User: The target is a two-component system response regulator from an Elusimicrobiota bacterium.

Target sequence: MPVEVLIVEDDPEQARLIQGALGAIGWRCHVAATAADARDQAVGLHPPLVITDIQLPDGNGFDLCRELKGNPALQGIRVIMVTGTYQKDEDRLRAQALGADAYLLKPFHIAELIQIARRLVGA

Starting minibinder sequence: SREALRAFGRAIIQFHPGQFEEAFRHFVRQIRAGGDPEAVERRYRRDLERHSQIYLDNLEFLRRLAQ

Predicted starting complex, target first:
Amino acid sequence: MPVEVLIVEDDPEQARLIQGALGAIGWRCHVAATAADARDQAVGLHPPLVITDIQLPDGNGFDLCRELKGNPALQGIRVIMVTGTYQKDEDRLRAQALGADAYLLKPFHIAELIQIARRLVGA
Amino acid sequence: SREALRAFGRAIIQFHPGQFEEAFRHFVRQIRAGGDPEAVERRYRRDLERHSQIYLDNLEFLRRLAQ
């Protein structure tokens, strides 16, 4: 059974980048362009992994992470947060406080994303 | 393989000119905030070198994956 991943990213080029990287290792990716769509898909799919941008058109990835981690129906969900390079260091601490399992700055090494994702889902 | 080549093309998009524009805007903000121009320039060069190295590392990774 392939690992299923929910990618939350409103930029289709960035979504395709992550989708291509994880697809190359045999994982199945689903894309949500908004936080609202991400919440709906997470409930429907129960994906072991969510990769979300912090900046979303209808909210932010911090709020999404808090909602996913606080939902008992989504127990065990792992969250990687991704953002632009010049965010304040406090954003990393905030992500950890909200239960994010990893935090990456763009640009990132594709190999590092894959390594983190494998570790988080045990694959 | 075809999937690895598609991943390669998508990785190149990550280093789109907009990434370099973000770095430039950041360093202009530092100068406007009263930063020492020589120190700001050194930081800007270091960041561009780091970002460029990530791009090259990703190209090498994707090249190996395509084999």

All structures and binding outcomes here are computational predictions, not measurements.

Does the F61I candidate bind the target more tightly than the starting design does?

Reply: No, it is predicted to bind less tightly. Phe61, on the binder's second helix, rests against target Ile110, Ala111 and Ile114, whereas isoleucine makes no lasting contact. The shorter, branched side chain probably cannot cover this hydrophobic patch as the ring does. The starting design remains the reference.

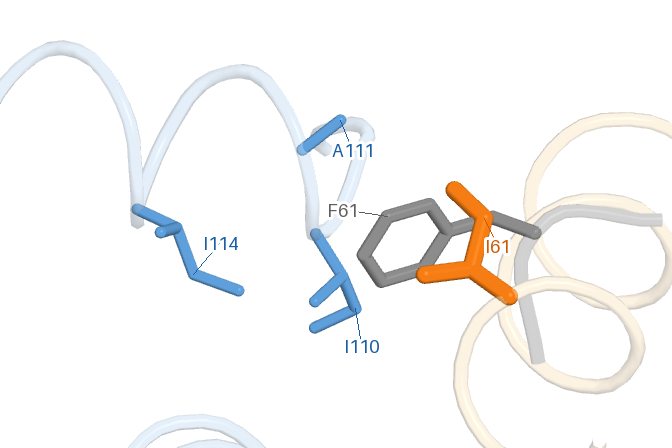
F61I beside target Ile110, Ala111 and Ile114, with the old side chain gray, the new one orange and target residues blue. In every panel, a dashed line is a polar contact in that particular model; some don't hold up in repeat predictions, and the text doesn't count them.

User: Does E3M/Q14L make this a weaker binder?

Reply: Yes, weaker in the prediction. Neither Glu3 nor Gln14, both on the binder's first helix, holds a steady contact with the target, so lost contacts do not explain the decline. The candidate cannot be placed reliably on the target and is set aside.

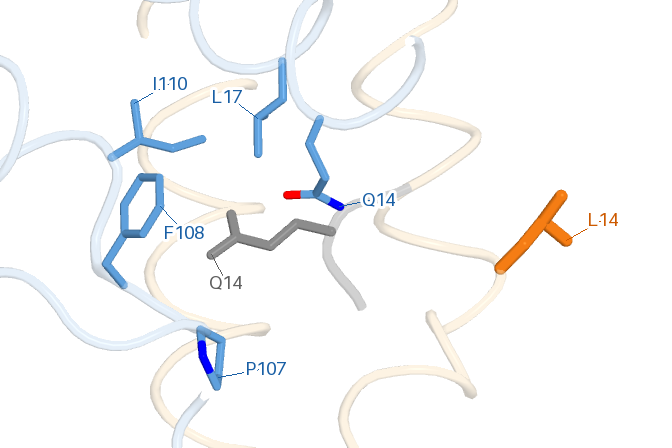
Q14L overlaid on the reference pose, near target Gln14, Leu17, Pro107, Phe108 and Ile110.

User: What outcome would you anticipate from D57I/L62S?

Reply: A large decline in predicted binding. On the binder's second helix, Asp57 hydrogen-bonds to target His109, and Leu62 leans on target Ile110. Isoleucine cannot make that side-chain bond, and serine offers little hydrophobic surface. Either could matter, but the candidate's pose is too uncertain to say. The reference stands.

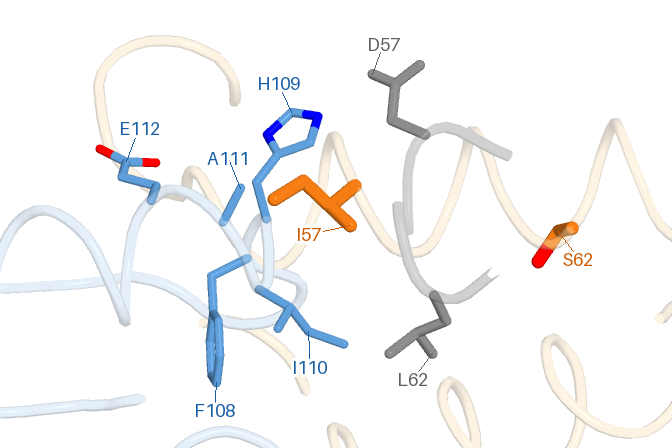
D57I/L62S overlaid on the reference pose, alongside target Phe108 through Glu112.

User: Is E3L/I54Q a gain or a loss for binding?

Reply: Seemingly a heavy loss, as modelled. Binder Glu3 has no regular partner, but Ile54 on the second helix lies against target Pro107, Phe108 and His109. A polar glutamine plausibly suits that surface poorly, though the changes come together and yield no dependable pose. Neither is kept.

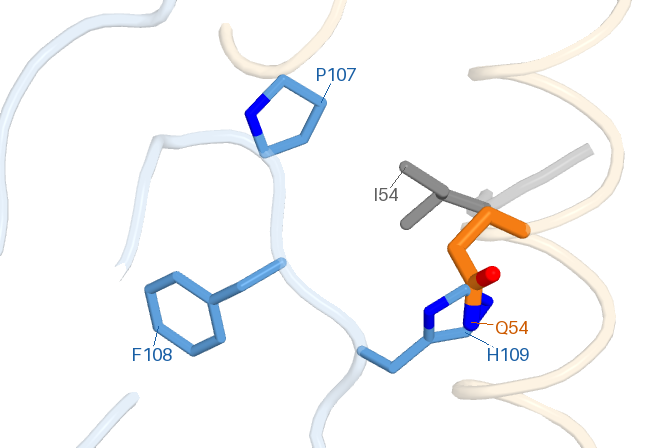
I54Q overlaid on the reference pose, with target Pro107, Phe108 and His109.

User: How does E3R/E22M affect recognition of the target?

Reply: Predicted recognition suffers. Glu22 on the binder's first helix touches target Tyr86; methionine loses that contact, and the binder shifts. Binder position 3 stays unengaged, though arginine reverses its charge. Either change could contribute, and both are dropped.

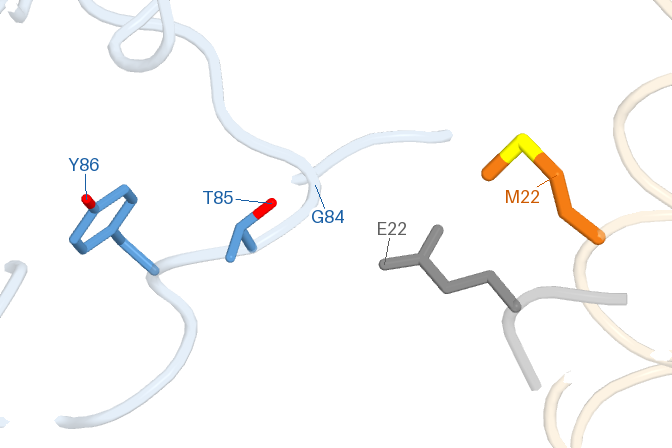
E22M with target Gly84, Thr85 and Tyr86.

User: True or false: H51F would outperform the reference in binding the target.

Reply: True, by a wide predicted margin. His51 on the binder's second helix contacts target Thr85, Tyr86 and Pro107, and phenylalanine retains Thr85 and Pro107. The pose shifts, bringing in the first helix: binder Phe8 now meets target Ala21 and Ile110, and binder Ala11 meets target Leu17. A nonpolar ring may sit better against the proline and favor this broader interface. The H51F candidate becomes the reference.

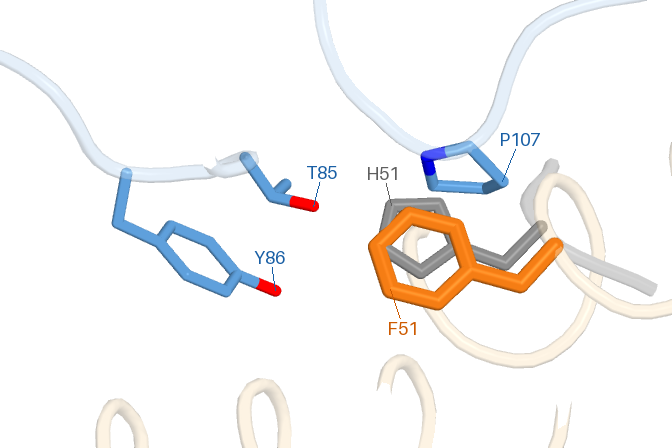
H51F with target Thr85, Tyr86 and Pro107.

User: Does adding F8L/Q14A give tighter binding than this new reference?

Reply: Yes, the computed binding is much tighter. On the binder's first helix, Phe8 touches target Leu17, Gly20, Ala21 and Ile110, while leucine keeps only Gly20 and Ala21. Binder position 14 meets target Glu13 both before and after, and binder Phe51 picks up target Tyr86. Smaller side chains may let the helices nestle together more comfortably, though neither change can take the credit alone. Both join H51F in the reference.

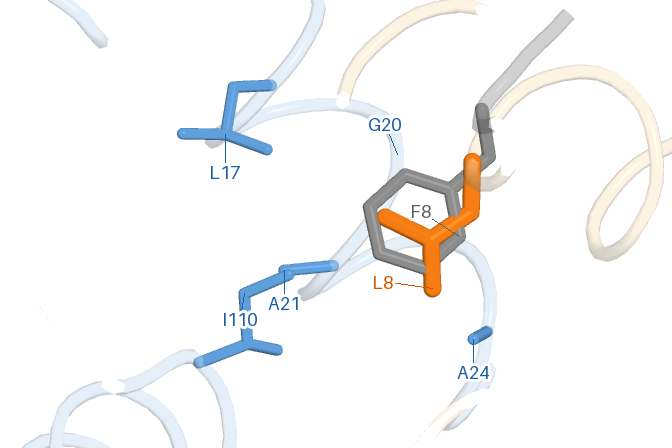
F8L with target Leu17, Gly20, Ala21, Ala24 and Ile110.

User: Does E22Q weaken the binder?

Reply: No, predicted binding is about the same. Binder Glu22 only grazes target Tyr86 in this reference, and glutamine contacts it more fully. Neither that contact nor the removal of the charge seems to add much, so Glu22 stays.

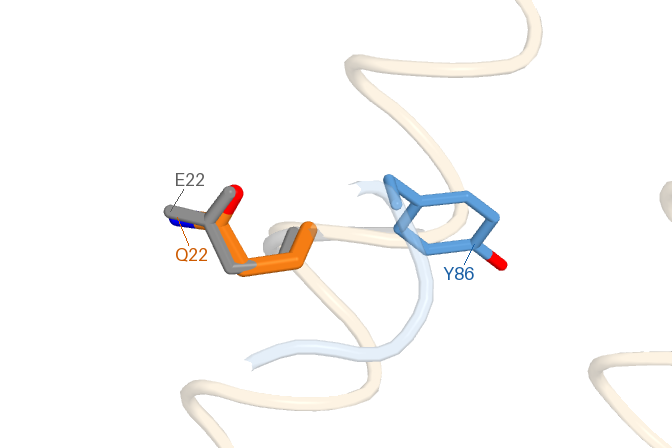
E22Q beside target Tyr86.

User: What would you expect from I54M/N58I?

Reply: A steep drop in modelled binding. Binder Ile54 covers target Pro107, Phe108 and His109, while binder Asn58, a helical turn away, hydrogen-bonds to the backbone of target Phe108 and Ile110. Isoleucine has no side-chain amide to make those bonds, and flexible methionine may fit less snugly. With paired changes and no reliable pose, the cause stays open. The reference holds.

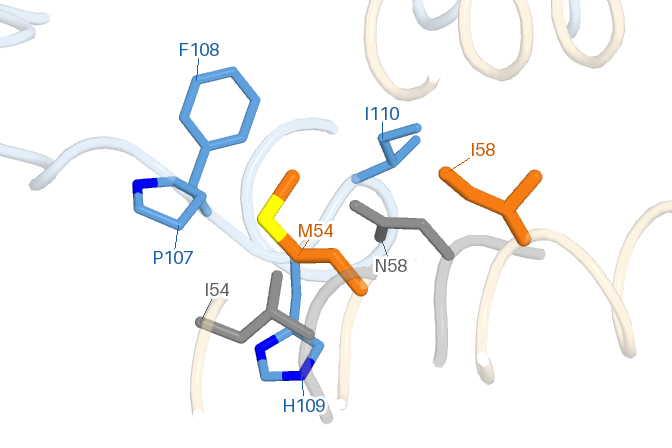
I54M/N58I overlaid on the reference pose, with target Pro107 through Ile110.

User: Would you call R43F a gain or a loss?

Reply: A large loss, according to the prediction. Arg43 on the binder's second helix lies against target Tyr86, and with phenylalanine there the binder finds no convincing placement. Arginine's reach and positive charge may suit the tyrosine ring in a way a rigid, neutral side chain does not. Arg43 is retained.

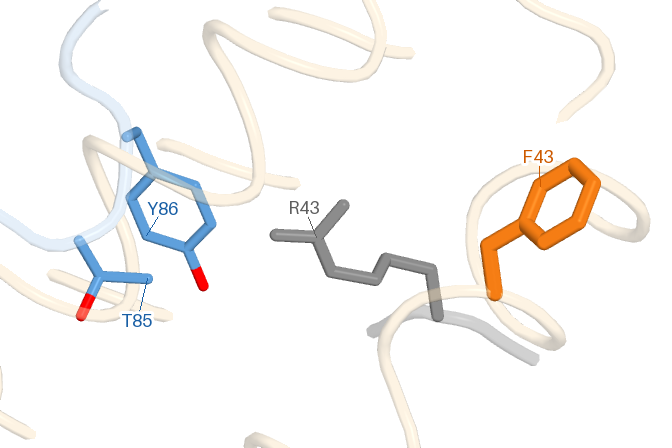
R43F overlaid on the reference pose, near target Thr85 and Tyr86.

User: What does D47K do to recognition of the target?

Reply: Recognition is predicted to suffer badly. Asp47 on the binder's second helix touches and hydrogen-bonds to target Tyr86, while lysine holds no steady contact. The pose moves: binder Glu3, Ala7 and Arg10 reach target Gly23, Gly20 and Arg16, respectively, but binder Leu8 leaves target Gly20 and binder Ala11 leaves target Arg16 and Leu17. A short hydrogen-bond acceptor appears to help anchor the binder, and Asp47 stays.

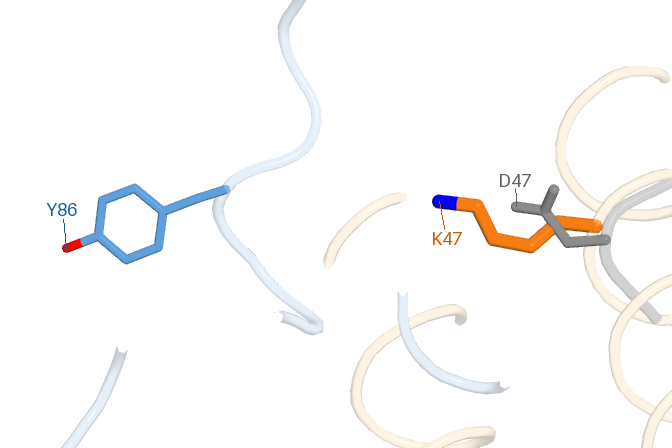
D47K beside target Tyr86.

User: True or false: R43W/I54T would bind better than the reference.

Reply: False, it is expected to fall far short. Binder Arg43 contacts target Tyr86, and binder Ile54 contacts target Pro107, Phe108 and His109; their replacements give no trustworthy pose. Tryptophan removes a charge and adds bulk, while threonine is smaller and more polar than isoleucine. Either could be responsible, and neither is carried forward.

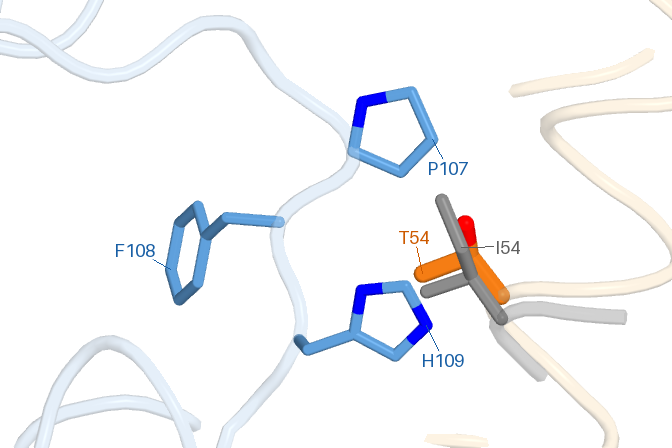
I54T with target Pro107, Phe108 and His109.

User: Does the H16P/L65F candidate bind more tightly than the reference?

Reply: No, far less tightly in the model. Binder His16 brushes target Pro107, a contact proline loses. Near the end of the binder's second helix, Phe65 meets target Ala24 more fully than leucine does, but binder Phe51 loses target Tyr86. Proline may distort the first helix because it lacks a backbone hydrogen-bond donor, although its effect is not isolated. Both changes are discarded.

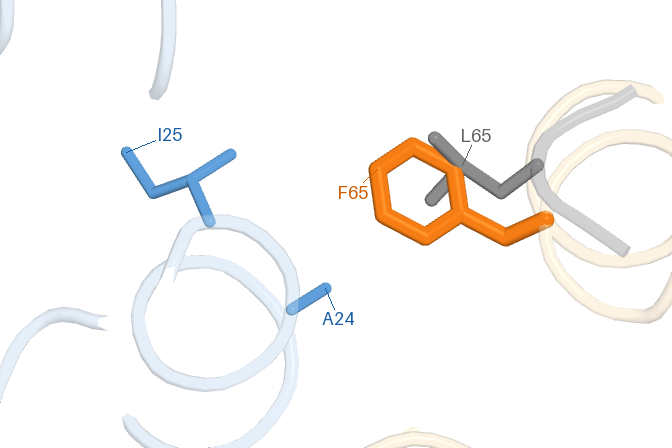
L65F with target Ala24 and Ile25.

User: Does R29G make for a weaker binder?

Reply: Yes, its predicted binding is weaker. Arg29 on the binder's first helix only skims target Tyr86. Glycine loses that contact, while binder Phe27 gains one with the same tyrosine. These contacts explain little; glycine's tendency to destabilize helices is a possible cause. Arg29 remains.

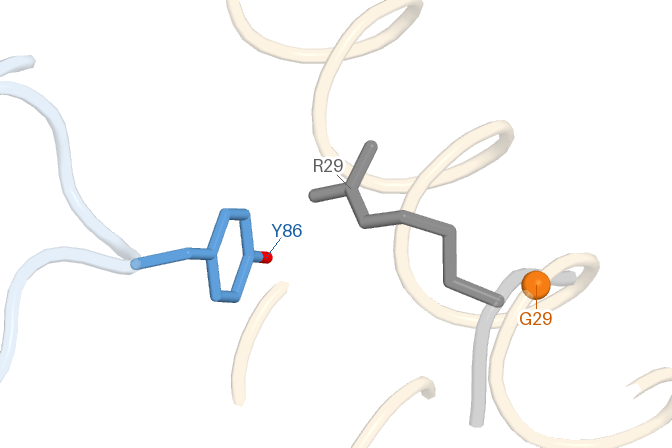
R29G beside target Tyr86.

User: What outcome do you anticipate for A14N/F15W?

Reply: Essentially no change in computed binding. Phe15 on the binder's first helix contacts target Gln14, Leu17, Lys106 and Pro107. Tryptophan keeps these, adds target Glu13 and Phe108, and hydrogen-bonds to target Gln14. Binder position 14 still touches target Glu13, but binder Gln19 loses target Lys106. The gains and losses may cancel, so extra contacts need not mean a better design. The reference is unchanged.

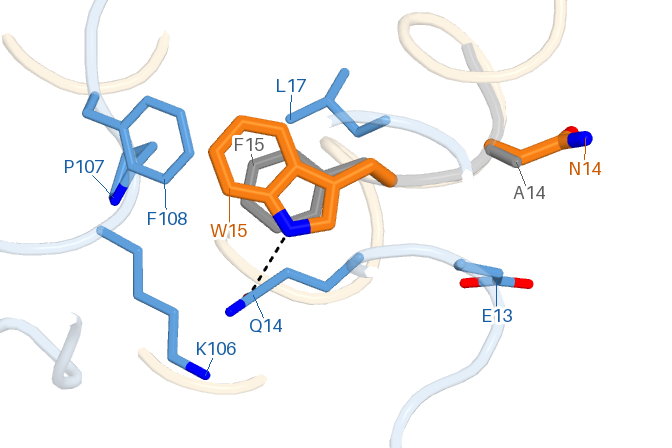
A14N/F15W with target Glu13, Gln14, Leu17, Lys106, Pro107 and Phe108.

User: Is A11M a gain or a loss, in your view?

Reply: Seemingly a major loss in predicted binding. Ala11 on the binder's first helix sits against target Arg16 and Leu17, whereas methionine contacts target Leu17 and Ile110 in a shifted pose. Binder Leu8, Ile12 and Phe15 lose target Gly20, Ile110 and Gln14, respectively, and new contacts from the second helix do not compensate. The longer side chain probably pushes the first helix out of its close fit. Ala11 is kept.

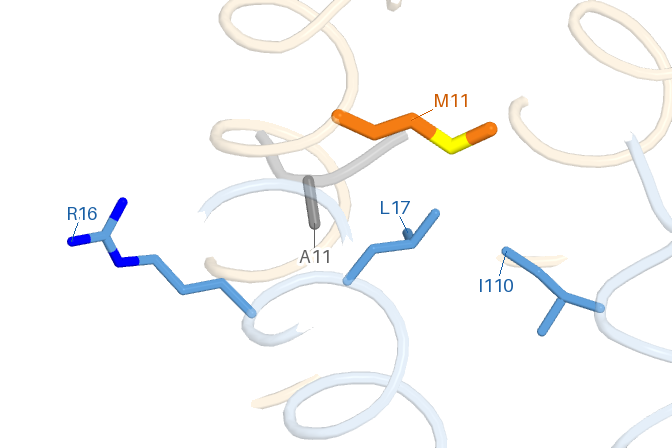
A11M with target Arg16, Leu17 and Ile110.

User: How well does the binder recognize the target with Q19N/L65D?

Reply: Much less well, as modelled. Gln19 on the binder's first helix spans target Lys106 and Pro107, but the shorter asparagine reaches only Pro107. Binder position 65 just grazes target Ala24 either way. Binder Leu62 gains target Ile110, while binder Ala11 loses target Arg16 and Leu17 and binder Ala14 loses target Glu13. A loosened first helix may explain the result, though the two changes cannot be separated. Neither is adopted.

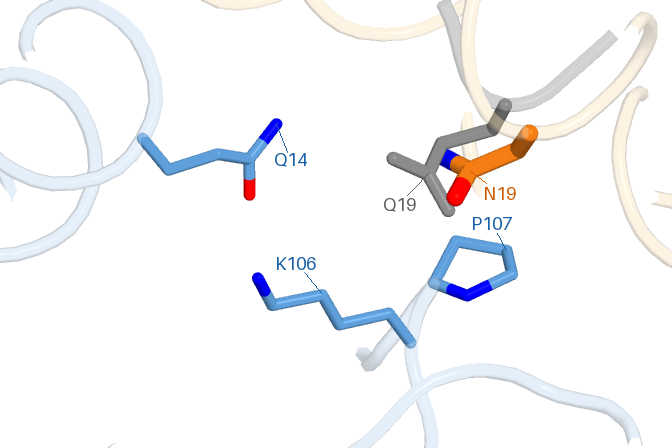
Q19N with target Gln14, Lys106 and Pro107.

User: True or false: Q19I would outperform the reference.

Reply: False, it is predicted to do far worse. Isoleucine keeps target Pro107 but gives up target Lys106, which binder Phe15 also loses. Since asparagine misses that lysine too, glutamine's combination of length and a polar tip seems to matter here. Binder Gln19 stays.

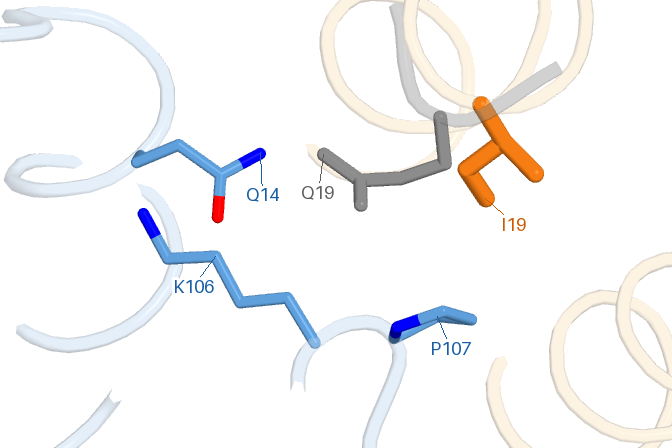
Q19I with target Gln14, Lys106 and Pro107.

User: Does F61I, made in the current reference, give tighter binding?

Reply: No, predicted binding is much weaker. Binder Phe61 covers target Ile110, Ala111 and Ile114, while isoleucine reaches only Ala111. Farther away, binder Phe15 loses target Leu17 and binder Phe51 loses target Tyr86. As in the starting design, the broad ring appears to suit this patch better, and it is retained.

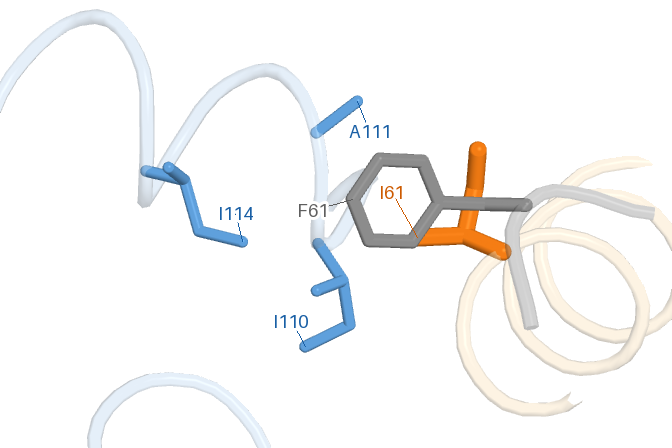
F61I with target Ile110, Ala111 and Ile114.

User: Which design comes out best overall?

Reply: The one carrying F8L/Q14A/H51F, which is predicted to bind far better than the starting design and has a confidently modelled interface.

Its sequence is: SREALRALGRAIIAFHPGQFEEAFRHFVRQIRAGGDPEAVERRYRRDLERFSQIYLDNLEFLRRLAQ

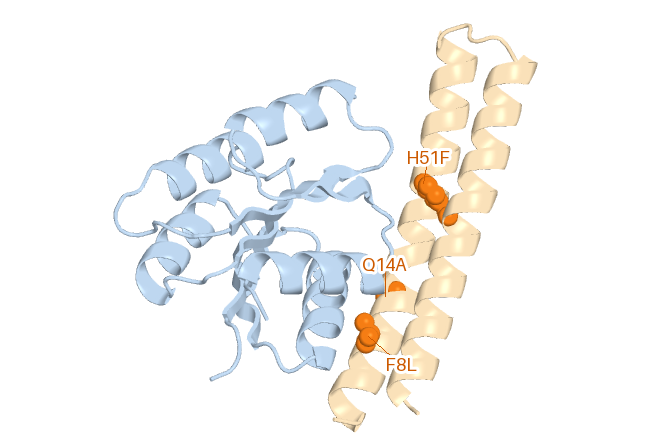
The whole final complex, with the target pale blue, the binder pale orange and the side chains changed by F8L/Q14A/H51F as orange spheres.

User: What does this target want from a binder?

Reply: The predictions favor a binder that engages with both helices. On the second helix, they favor nonpolar side chains on the target's exposed patches: Phe51 against target Thr85, Tyr86 and Pro107, Ile54 over target Pro107 through His109, and Phe61 on target Ile110, Ala111 and Ile114. Polar partners flank them. Binder Arg43 and Asp47 engage target Tyr86, while binder Arg50 hydrogen-bonds to target Thr85, binder Asp57 to target His109, and binder Asn58 to the backbone of target Phe108 and Ile110. Single changes support the choices at binder positions 43, 47, 51 and 61. The evidence for 54, 57 and 58 comes from paired changes, and 50 is untested.

On the first helix, the predictions favor a small Ala11 against target Arg16 and Leu17, Leu8 and Ala14 taken together, and a long, polar Gln19 reaching target Lys106. Binder position 15 bridges target Leu17 and Pro107 with an aromatic ring, and tryptophan appears tolerated there.

They disfavor extra bulk at binder position 11, an aromatic ring in place of Arg43, lysine in place of Asp47, and shorter side chains at 19 or 61. Glycine or proline within the first helix also looks risky, even where the original residue hardly reaches the target.